# Reading a Binder Interface Through Its Edits: LAMTOR5 from *Smittium culicis*

The target is late endosomal/lysosomal adaptor and MAPK and MTOR activator 5 (LAMTOR5) from *Smittium culicis*.

Target sequence: MIHNNDIETEHAFARLCQDRSLSDVLVTTSDSAVIHCKGELFTPPQVSDLTLLAKESCQLLARNSAASQPPAHPNNIRVSVIVNNLNISLTPINDTLFTIASKLPRQN

Starting antibody Fv, heavy chain (HC) and light chain (LC), each numbered sequentially: VH: EVQLVESGGGLVQPGGSLRLSCAASGFTFSDYSMSWVRQAPGKGPEWVANINGSGGRRHYVDSVKGRFTISRDNAKNSLYLQMNSLRAEDTAVYYCARRYPFLGFFDYWGQGTLVTVSS VL: DIQMTQSPSSLSASVGDRVTVTCRASEFIHYSLNWYQQKPGKAPKVLIYAADDLYSGVPSRFSGSGSGTDFTLTISSLQPEDFATYYCQQQRRLLGTFGQGTKLEIK

Every structure and every verdict below comes from computation; no binding was measured.

## 1. HC Y100T + HC P101V + LC Y31L + LC Y55F

The starting design was the first template. In it, HC Y100 lightly touched target A62 and P71, and HC P101 packed against target P74. LC Y31 and LC Y55 packed on target Q59 and P71. This candidate changed all four residues.

The model rated it much less likely to bind, so the template stayed. It was not placed dependably on the target, so its new contacts cannot be read. Three of the edits removed an aromatic ring or a tyrosine hydroxyl at the contact surface, which may have contributed, but the four effects cannot be separated.

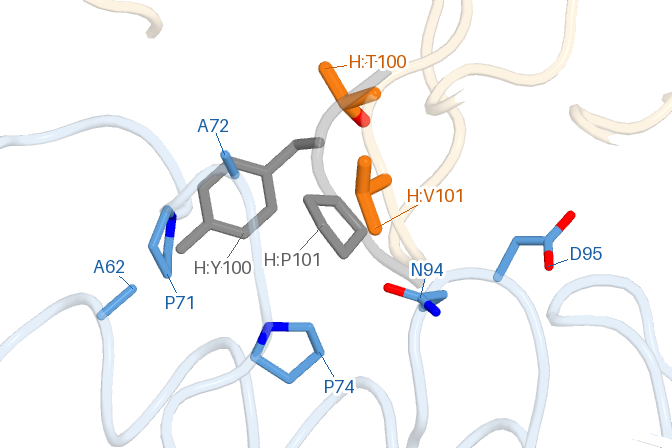
Close-up of HC Y100T + P101V, with the old side chains gray, the new ones orange and target residues including A62, P71 and P74 blue. These views use one predicted model apiece and draw its polar contacts as dashes; the text goes by what most predictions agree on, which may be fewer bonds.

## 2. HC G55L

HC G55, in CDR-H2, had no lasting contact with the target. The single edit put a bulky, greasy leucine there.

It was expected to hurt binding badly, and the template was kept. No reliable placement came out of the model. Glycine has no side chain, so the added bulk may not have suited the original arrangement; the contacts themselves do not settle it.

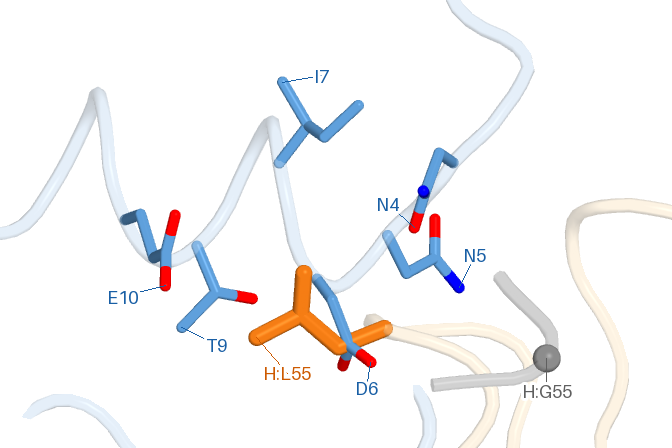
HC G55L laid onto the earlier design's pose, with target residues including N5, D6 and I7.

## 3. HC Y100Q + LC L94I

HC Y100 again offered only light contact with target A62 and P71, while LC L94 grazed target D31. The candidate replaced the first with glutamine and the second with isoleucine.

Binding was predicted to be strongly impaired, and the template did not change. The new residues could not be located with any certainty. Glutamine lacks tyrosine's aromatic ring, a possible factor, yet contacts this light do not explain so large a drop.

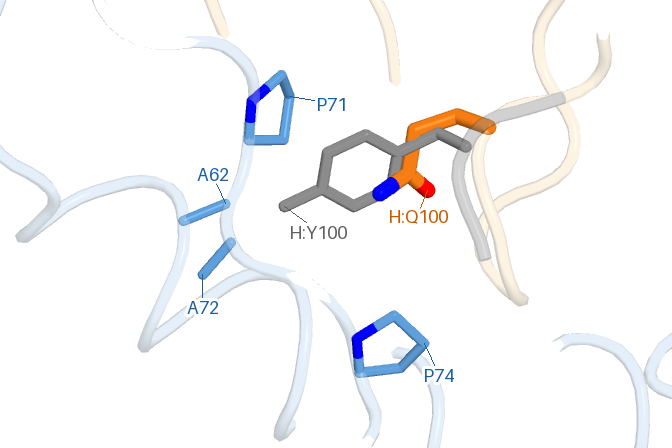
Close-up of HC Y100Q, with target A62, P71, A72 and P74.

## 4. HC S54V + HC G55L + HC F105Y + LC D53V

HC S54 hydrogen-bonded to target D6. HC G55 and HC F105 made no steady contact. LC D53 hydrogen-bonded to target Q59 and formed a salt bridge with target R63. The candidate changed all four.

It was predicted to improve binding, and all four edits were carried into a new template. The modelled pose shifted. HC V54 now packed on target I35 and T96, HC L55 on I35, and LC V53 on A62 and R63; HC Y105 still touched nothing steadily. The hydrogen bond from HC N52 to target D6 was lost. Nonpolar side chains probably suited I35 better than serine or glycine had, though the gain belongs to the set, not to any one edit.

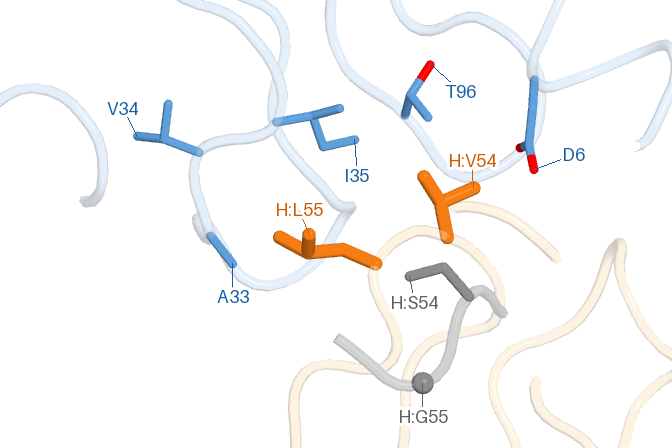
HC S54V + G55L, with the old binder laid onto the new pose, near target D6, A33, I35 and T96.

## 5. HC R57F

In the new template, HC R57 packed on target A33. The edit exchanged its long, charged side chain for an aromatic one.

The model saw a harmless change, with binding about the same, and the template was retained. HC F57 packed on target T29 instead, and HC F102 gained contact with target T96. One modest packing contact seems to have been traded for another.

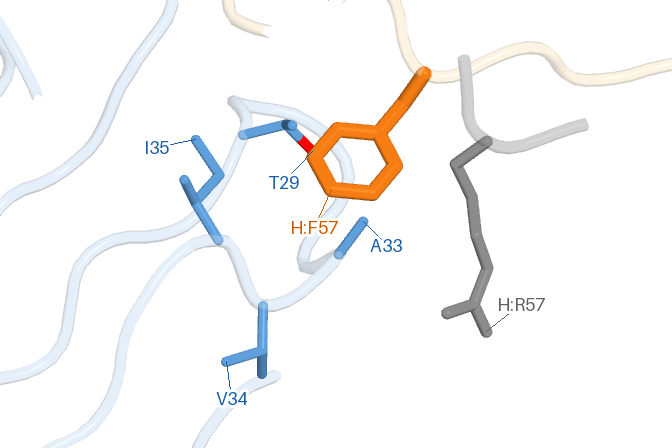
Close-up of HC R57F beside target T29, A33, V34 and I35.

## 6. HC Y100W + HC F102K

The side chain of HC Y100 now hydrogen-bonded to the backbone of target A72. HC F102 sat among target S30, A54, K55, C58, P74, P92 and L97, and its backbone hydrogen-bonded to D95. The candidate changed both residues.

It was predicted to be very harmful, so the template stood. The mutant's contacts could not be resolved. Lysine swaps an aromatic ring for a positive charge in a largely nonpolar setting that also includes target K55, a plausible source of trouble, but the tryptophan edit was not tested separately.

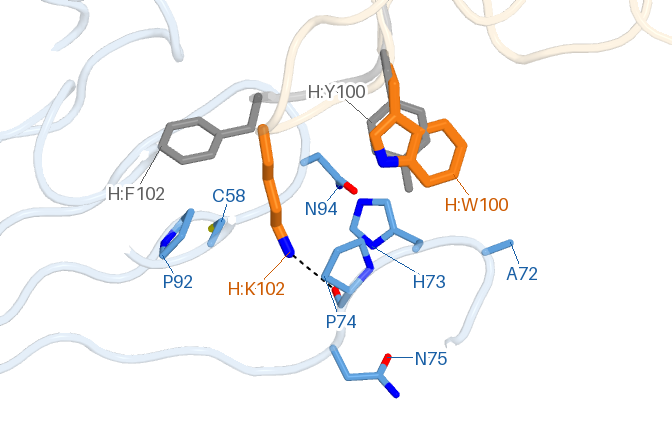
Close-up of HC Y100W + F102K, with target residues including C58, A72, P74 and P92.

## 7. HC N52L + HC V54S + HC R58T + LC H30Y

HC N52 packed on target T29 and hydrogen-bonded to D31, while HC V54 packed on target I35 and T96. LC H30 packed on target E56, and HC R58 had no steady contact. All four were edited.

The candidate was less likely to bind, by the model, and was not adopted. HC L52 kept the T29 contact but lost the hydrogen bond. HC S54 and LC Y30 made only slight contacts, and HC T58 made none that lasted. Serine is smaller and more polar than valine, which may explain the lost packing on I35, but not necessarily the whole result.

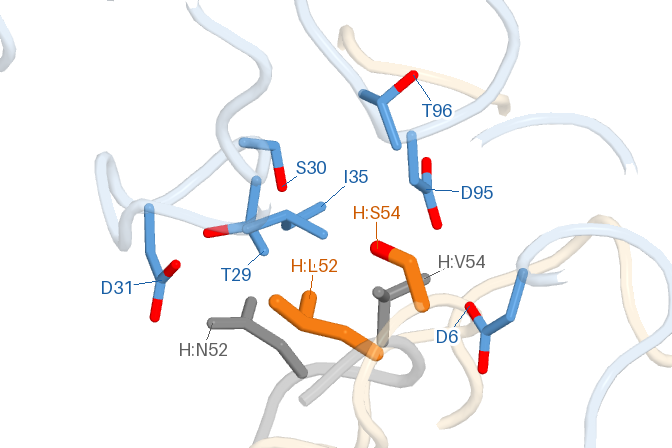
Close-up of HC N52L + V54S, with target residues including T29, D31, I35 and T96.

## 8. HC N52L + HC L55G + LC H30Y + LC V53T

The old HC N52 and LC H30 contacts were those just described. HC L55 packed on target I35, and LC V53 on target A62 and R63. This candidate edited all four positions.

Binding was predicted to weaken greatly, leaving the template in place. The model gave no trustworthy new contacts. HC L55G removed a nonpolar side chain that had faced I35, a likely cost, though its share of the loss is unknown.

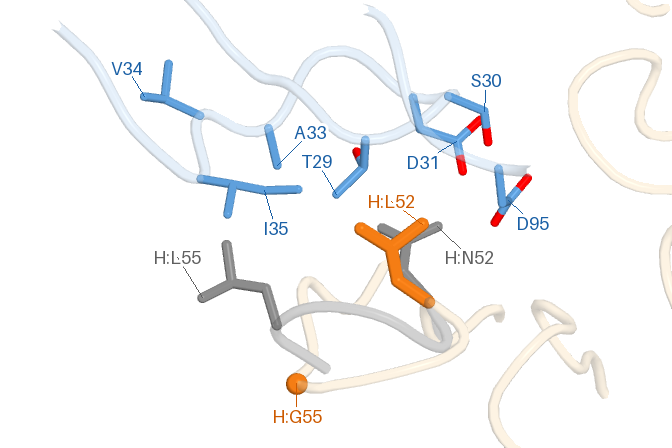
HC N52L + L55G laid onto the earlier design's pose, with target residues including T29, D31 and I35.

## 9. HC R57V + HC P101R + HC F102W + LC A50N

HC R57 packed on target A33, and LC A50 on target Q59. HC P101 brushed target P74, N94 and D95, beside the broad contact surface of HC F102. All four residues were replaced.

The candidate was expected to hurt binding severely, and the template remained. Its placement was too uncertain to interpret. Arginine is much larger than proline and charged, so it may have fitted poorly beside P74; the combination hides what each edit did.

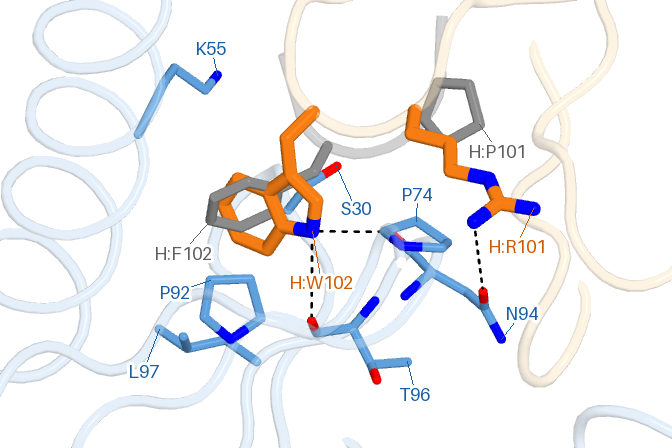
Close-up of HC P101R + F102W, with target residues including K55, P74, P92 and N94.

## 10. HC F102W

HC F102 packed on target S30, A54, K55, C58, P74, P92 and L97, with a backbone hydrogen bond to D95. Here tryptophan replaced it, with nothing else changed.

The edit was predicted to be helpful and entered the template. HC W102 kept most of that packing, added target T51, and lost P74. Its side chain hydrogen-bonded to the backbone of target N94. Tryptophan's larger aromatic surface and its polar ring group probably both suited this site.

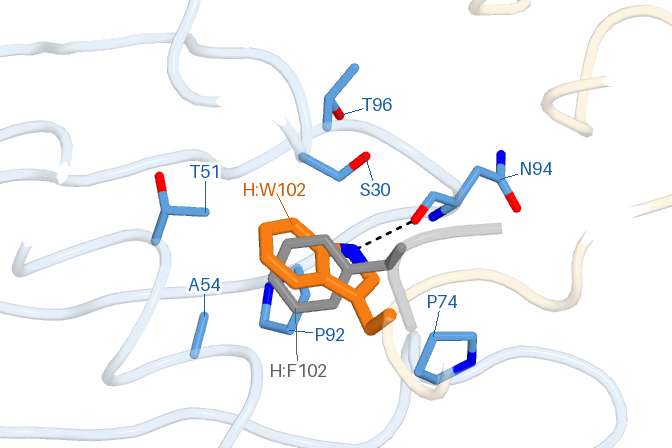
Close-up of HC F102W, with target residues including T51, A54, P92 and N94.

## 11. HC N52F + HC V54G + HC L55G + HC W102F

HC N52 hydrogen-bonded to target D31. HC V54 packed on target I35 and T96, HC L55 on T29 and I35, and HC W102 held the contacts just described. The candidate changed all four.

It was predicted to impair binding, and the template was unchanged. HC F52 packed on target T29, HC G54 made a backbone hydrogen bond with H3, and HC G55 had only faint contacts. HC F102 lost T51 and the side-chain hydrogen bond to N94, but regained P74. The shared loss of nonpolar surface is a reasonable explanation, not one that isolates a cause.

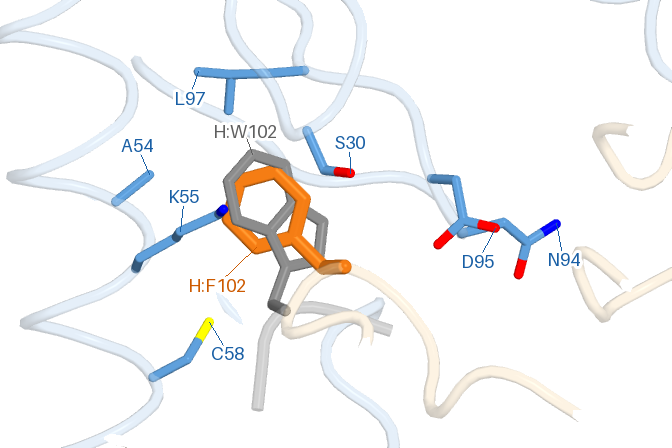
Close-up of HC W102F, with target residues including A54, C58, N94 and L97.

## 12. HC Y32E + LC R92N

HC Y32 lightly touched target H73 and D95. LC R92 packed on target L52 and formed a salt bridge with E56. Both were edited.

By the model, this candidate was much less likely to bind; the template was kept. The pose shifted, HC E32 hydrogen-bonded to target H73, and LC N92 made only light contact with D31 and K55. Asparagine carries no charge, so it could not replace the salt bridge to E56, which may account for part of the loss.

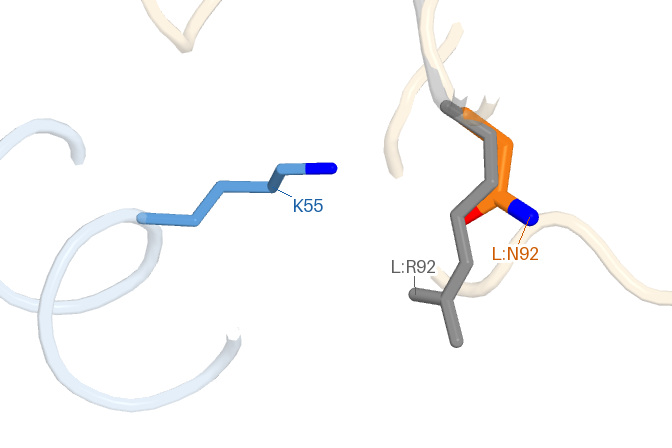
LC R92N, with the old binder laid onto the new pose, near target K55.

## 13. HC N52L + HC G53S

HC N52 hydrogen-bonded to target D31, and HC G53 lightly touched target H3 and D95. The pair of edits introduced leucine and serine.

Together they were predicted to strengthen binding, and both joined the template. HC L52 packed on target D31 and D95, while HC S53 hydrogen-bonded to D95 through both its backbone and its side chain. Serine's hydroxyl gave acidic D95 a polar partner that glycine could not, a likely benefit, but neither edit was isolated.

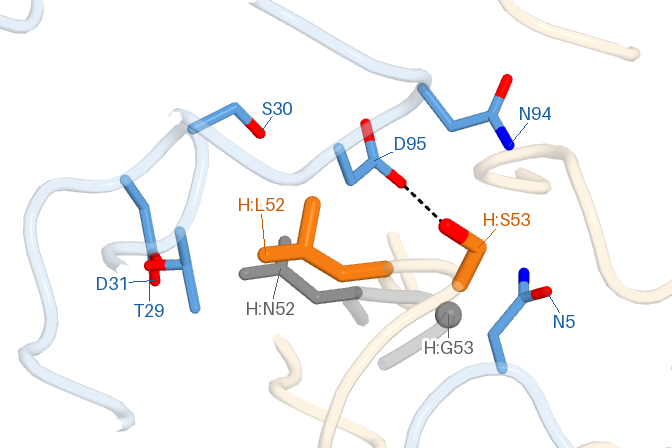
Close-up of HC N52L + G53S, with target residues including D31, N94 and D95.

## 14. HC L55G + HC W102F

HC L55 packed on target I35 and made a backbone hydrogen bond to D6. HC W102 packed on target S30, T51, A54, K55, C58, P92 and L97, with its side chain hydrogen-bonded to the N94 backbone. Both were edited.

The candidate was expected to hurt binding, so the template stayed. HC G55 kept the backbone bond but lost I35. HC F102 lost T51 and C58 and made backbone hydrogen bonds with N94 and D95. Less nonpolar surface at both positions fits the result, without dividing the blame.

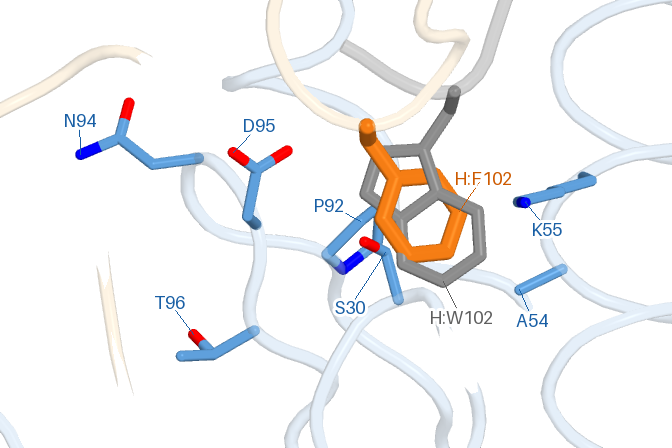
Close-up of HC W102F, with target residues including A54, K55, P92 and N94.

## 15. LC D52N

LC D52 packed on target R63 and formed a salt bridge with it. The edit removed the negative charge while keeping a similar size.

Predicted binding was essentially unchanged, and the template was not replaced. LC N52 hydrogen-bonded to R63, and LC A50 gained a backbone hydrogen bond to the same residue, while LC H30 lost its packing on target E56. The new hydrogen bonds may have made up for the lost charge pairing.

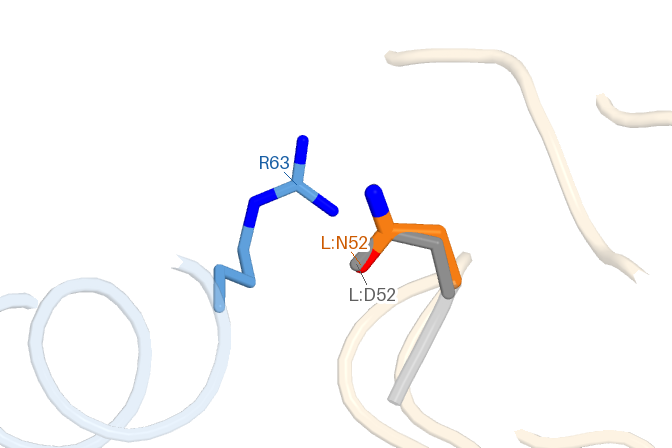
Close-up of LC D52N beside target R63.

## 16. HC W102F

This candidate tested phenylalanine alone in place of HC W102, whose packing and side-chain hydrogen bond to target N94 were as before.

It was predicted to weaken binding, and the template held. HC F102 kept most of the packing but lost target T51, and it made a backbone hydrogen bond to D95 in place of the side-chain bond to N94. The smaller ring, with no polar group, probably served this site less well.

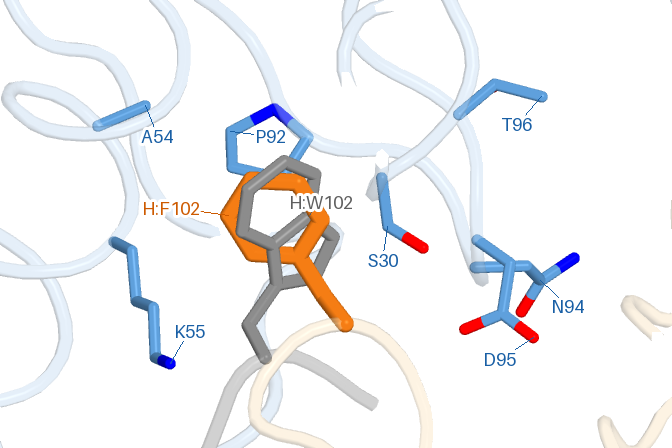
Close-up of HC W102F, with target residues including A54, P92, N94 and D95.

## The final design

The best design was the template from candidate 13, carrying HC N52L + G53S + S54V + G55L + F102W + F105Y and LC D53V. It was predicted to be far more likely to bind than the starting design.

Final sequence: VH: EVQLVESGGGLVQPGGSLRLSCAASGFTFSDYSMSWVRQAPGKGPEWVANILSVLGRRHYVDSVKGRFTISRDNAKNSLYLQMNSLRAEDTAVYYCARRYPWLGYFDYWGQGTLVTVSS VL: DIQMTQSPSSLSASVGDRVTVTCRASEFIHYSLNWYQQKPGKAPKVLIYAADVLYSGVPSRFSGSGSGTDFTLTISSLQPEDFATYYCQQQRRLLGTFGQGTKLEIK

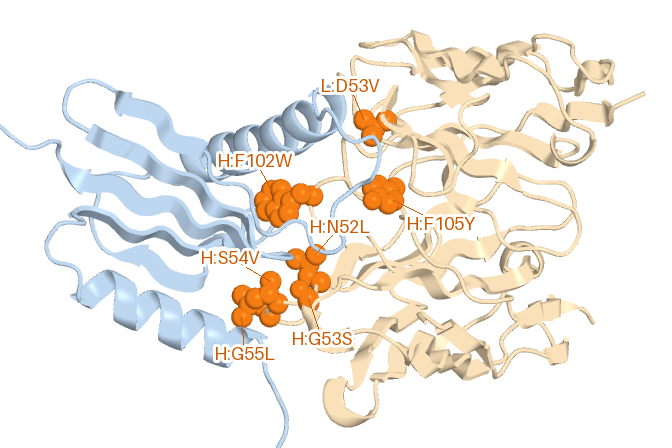
The whole final complex, with the target pale blue, the binder pale orange, and side chains that differ from the start shown as orange spheres.

## What this target wants from a binder

The clearest lesson is at HC 102. The predictions favor a large aromatic residue against target A54, C58, P92 and L97, and tryptophan over phenylalanine: single edits in both directions agreed. Lysine appeared there only in a failed pair.

In CDR-H2, the predictions favor nonpolar side chains at HC 54 and 55, near target I35. Every later candidate that cut either back to serine or glycine did worse, always alongside other edits. Context matters too, since HC G55L alone failed in the starting design. Leucine at HC 52 succeeded only together with serine at HC 53, which is modelled bonding to target D95.

HC 100 and 101 are best left as tyrosine and proline; every candidate that changed them fared far worse, though never through a single edit. On the light chain, LC R92 is worth keeping opposite target E56, with the same caution. LC 52 tolerated either aspartate or asparagine facing target R63, and HC 57 accepted arginine or phenylalanine.

The things to avoid, on these predictions, are shrinking the HC 102 ring, stripping nonpolar surface from CDR-H2, and disturbing HC 100 and 101.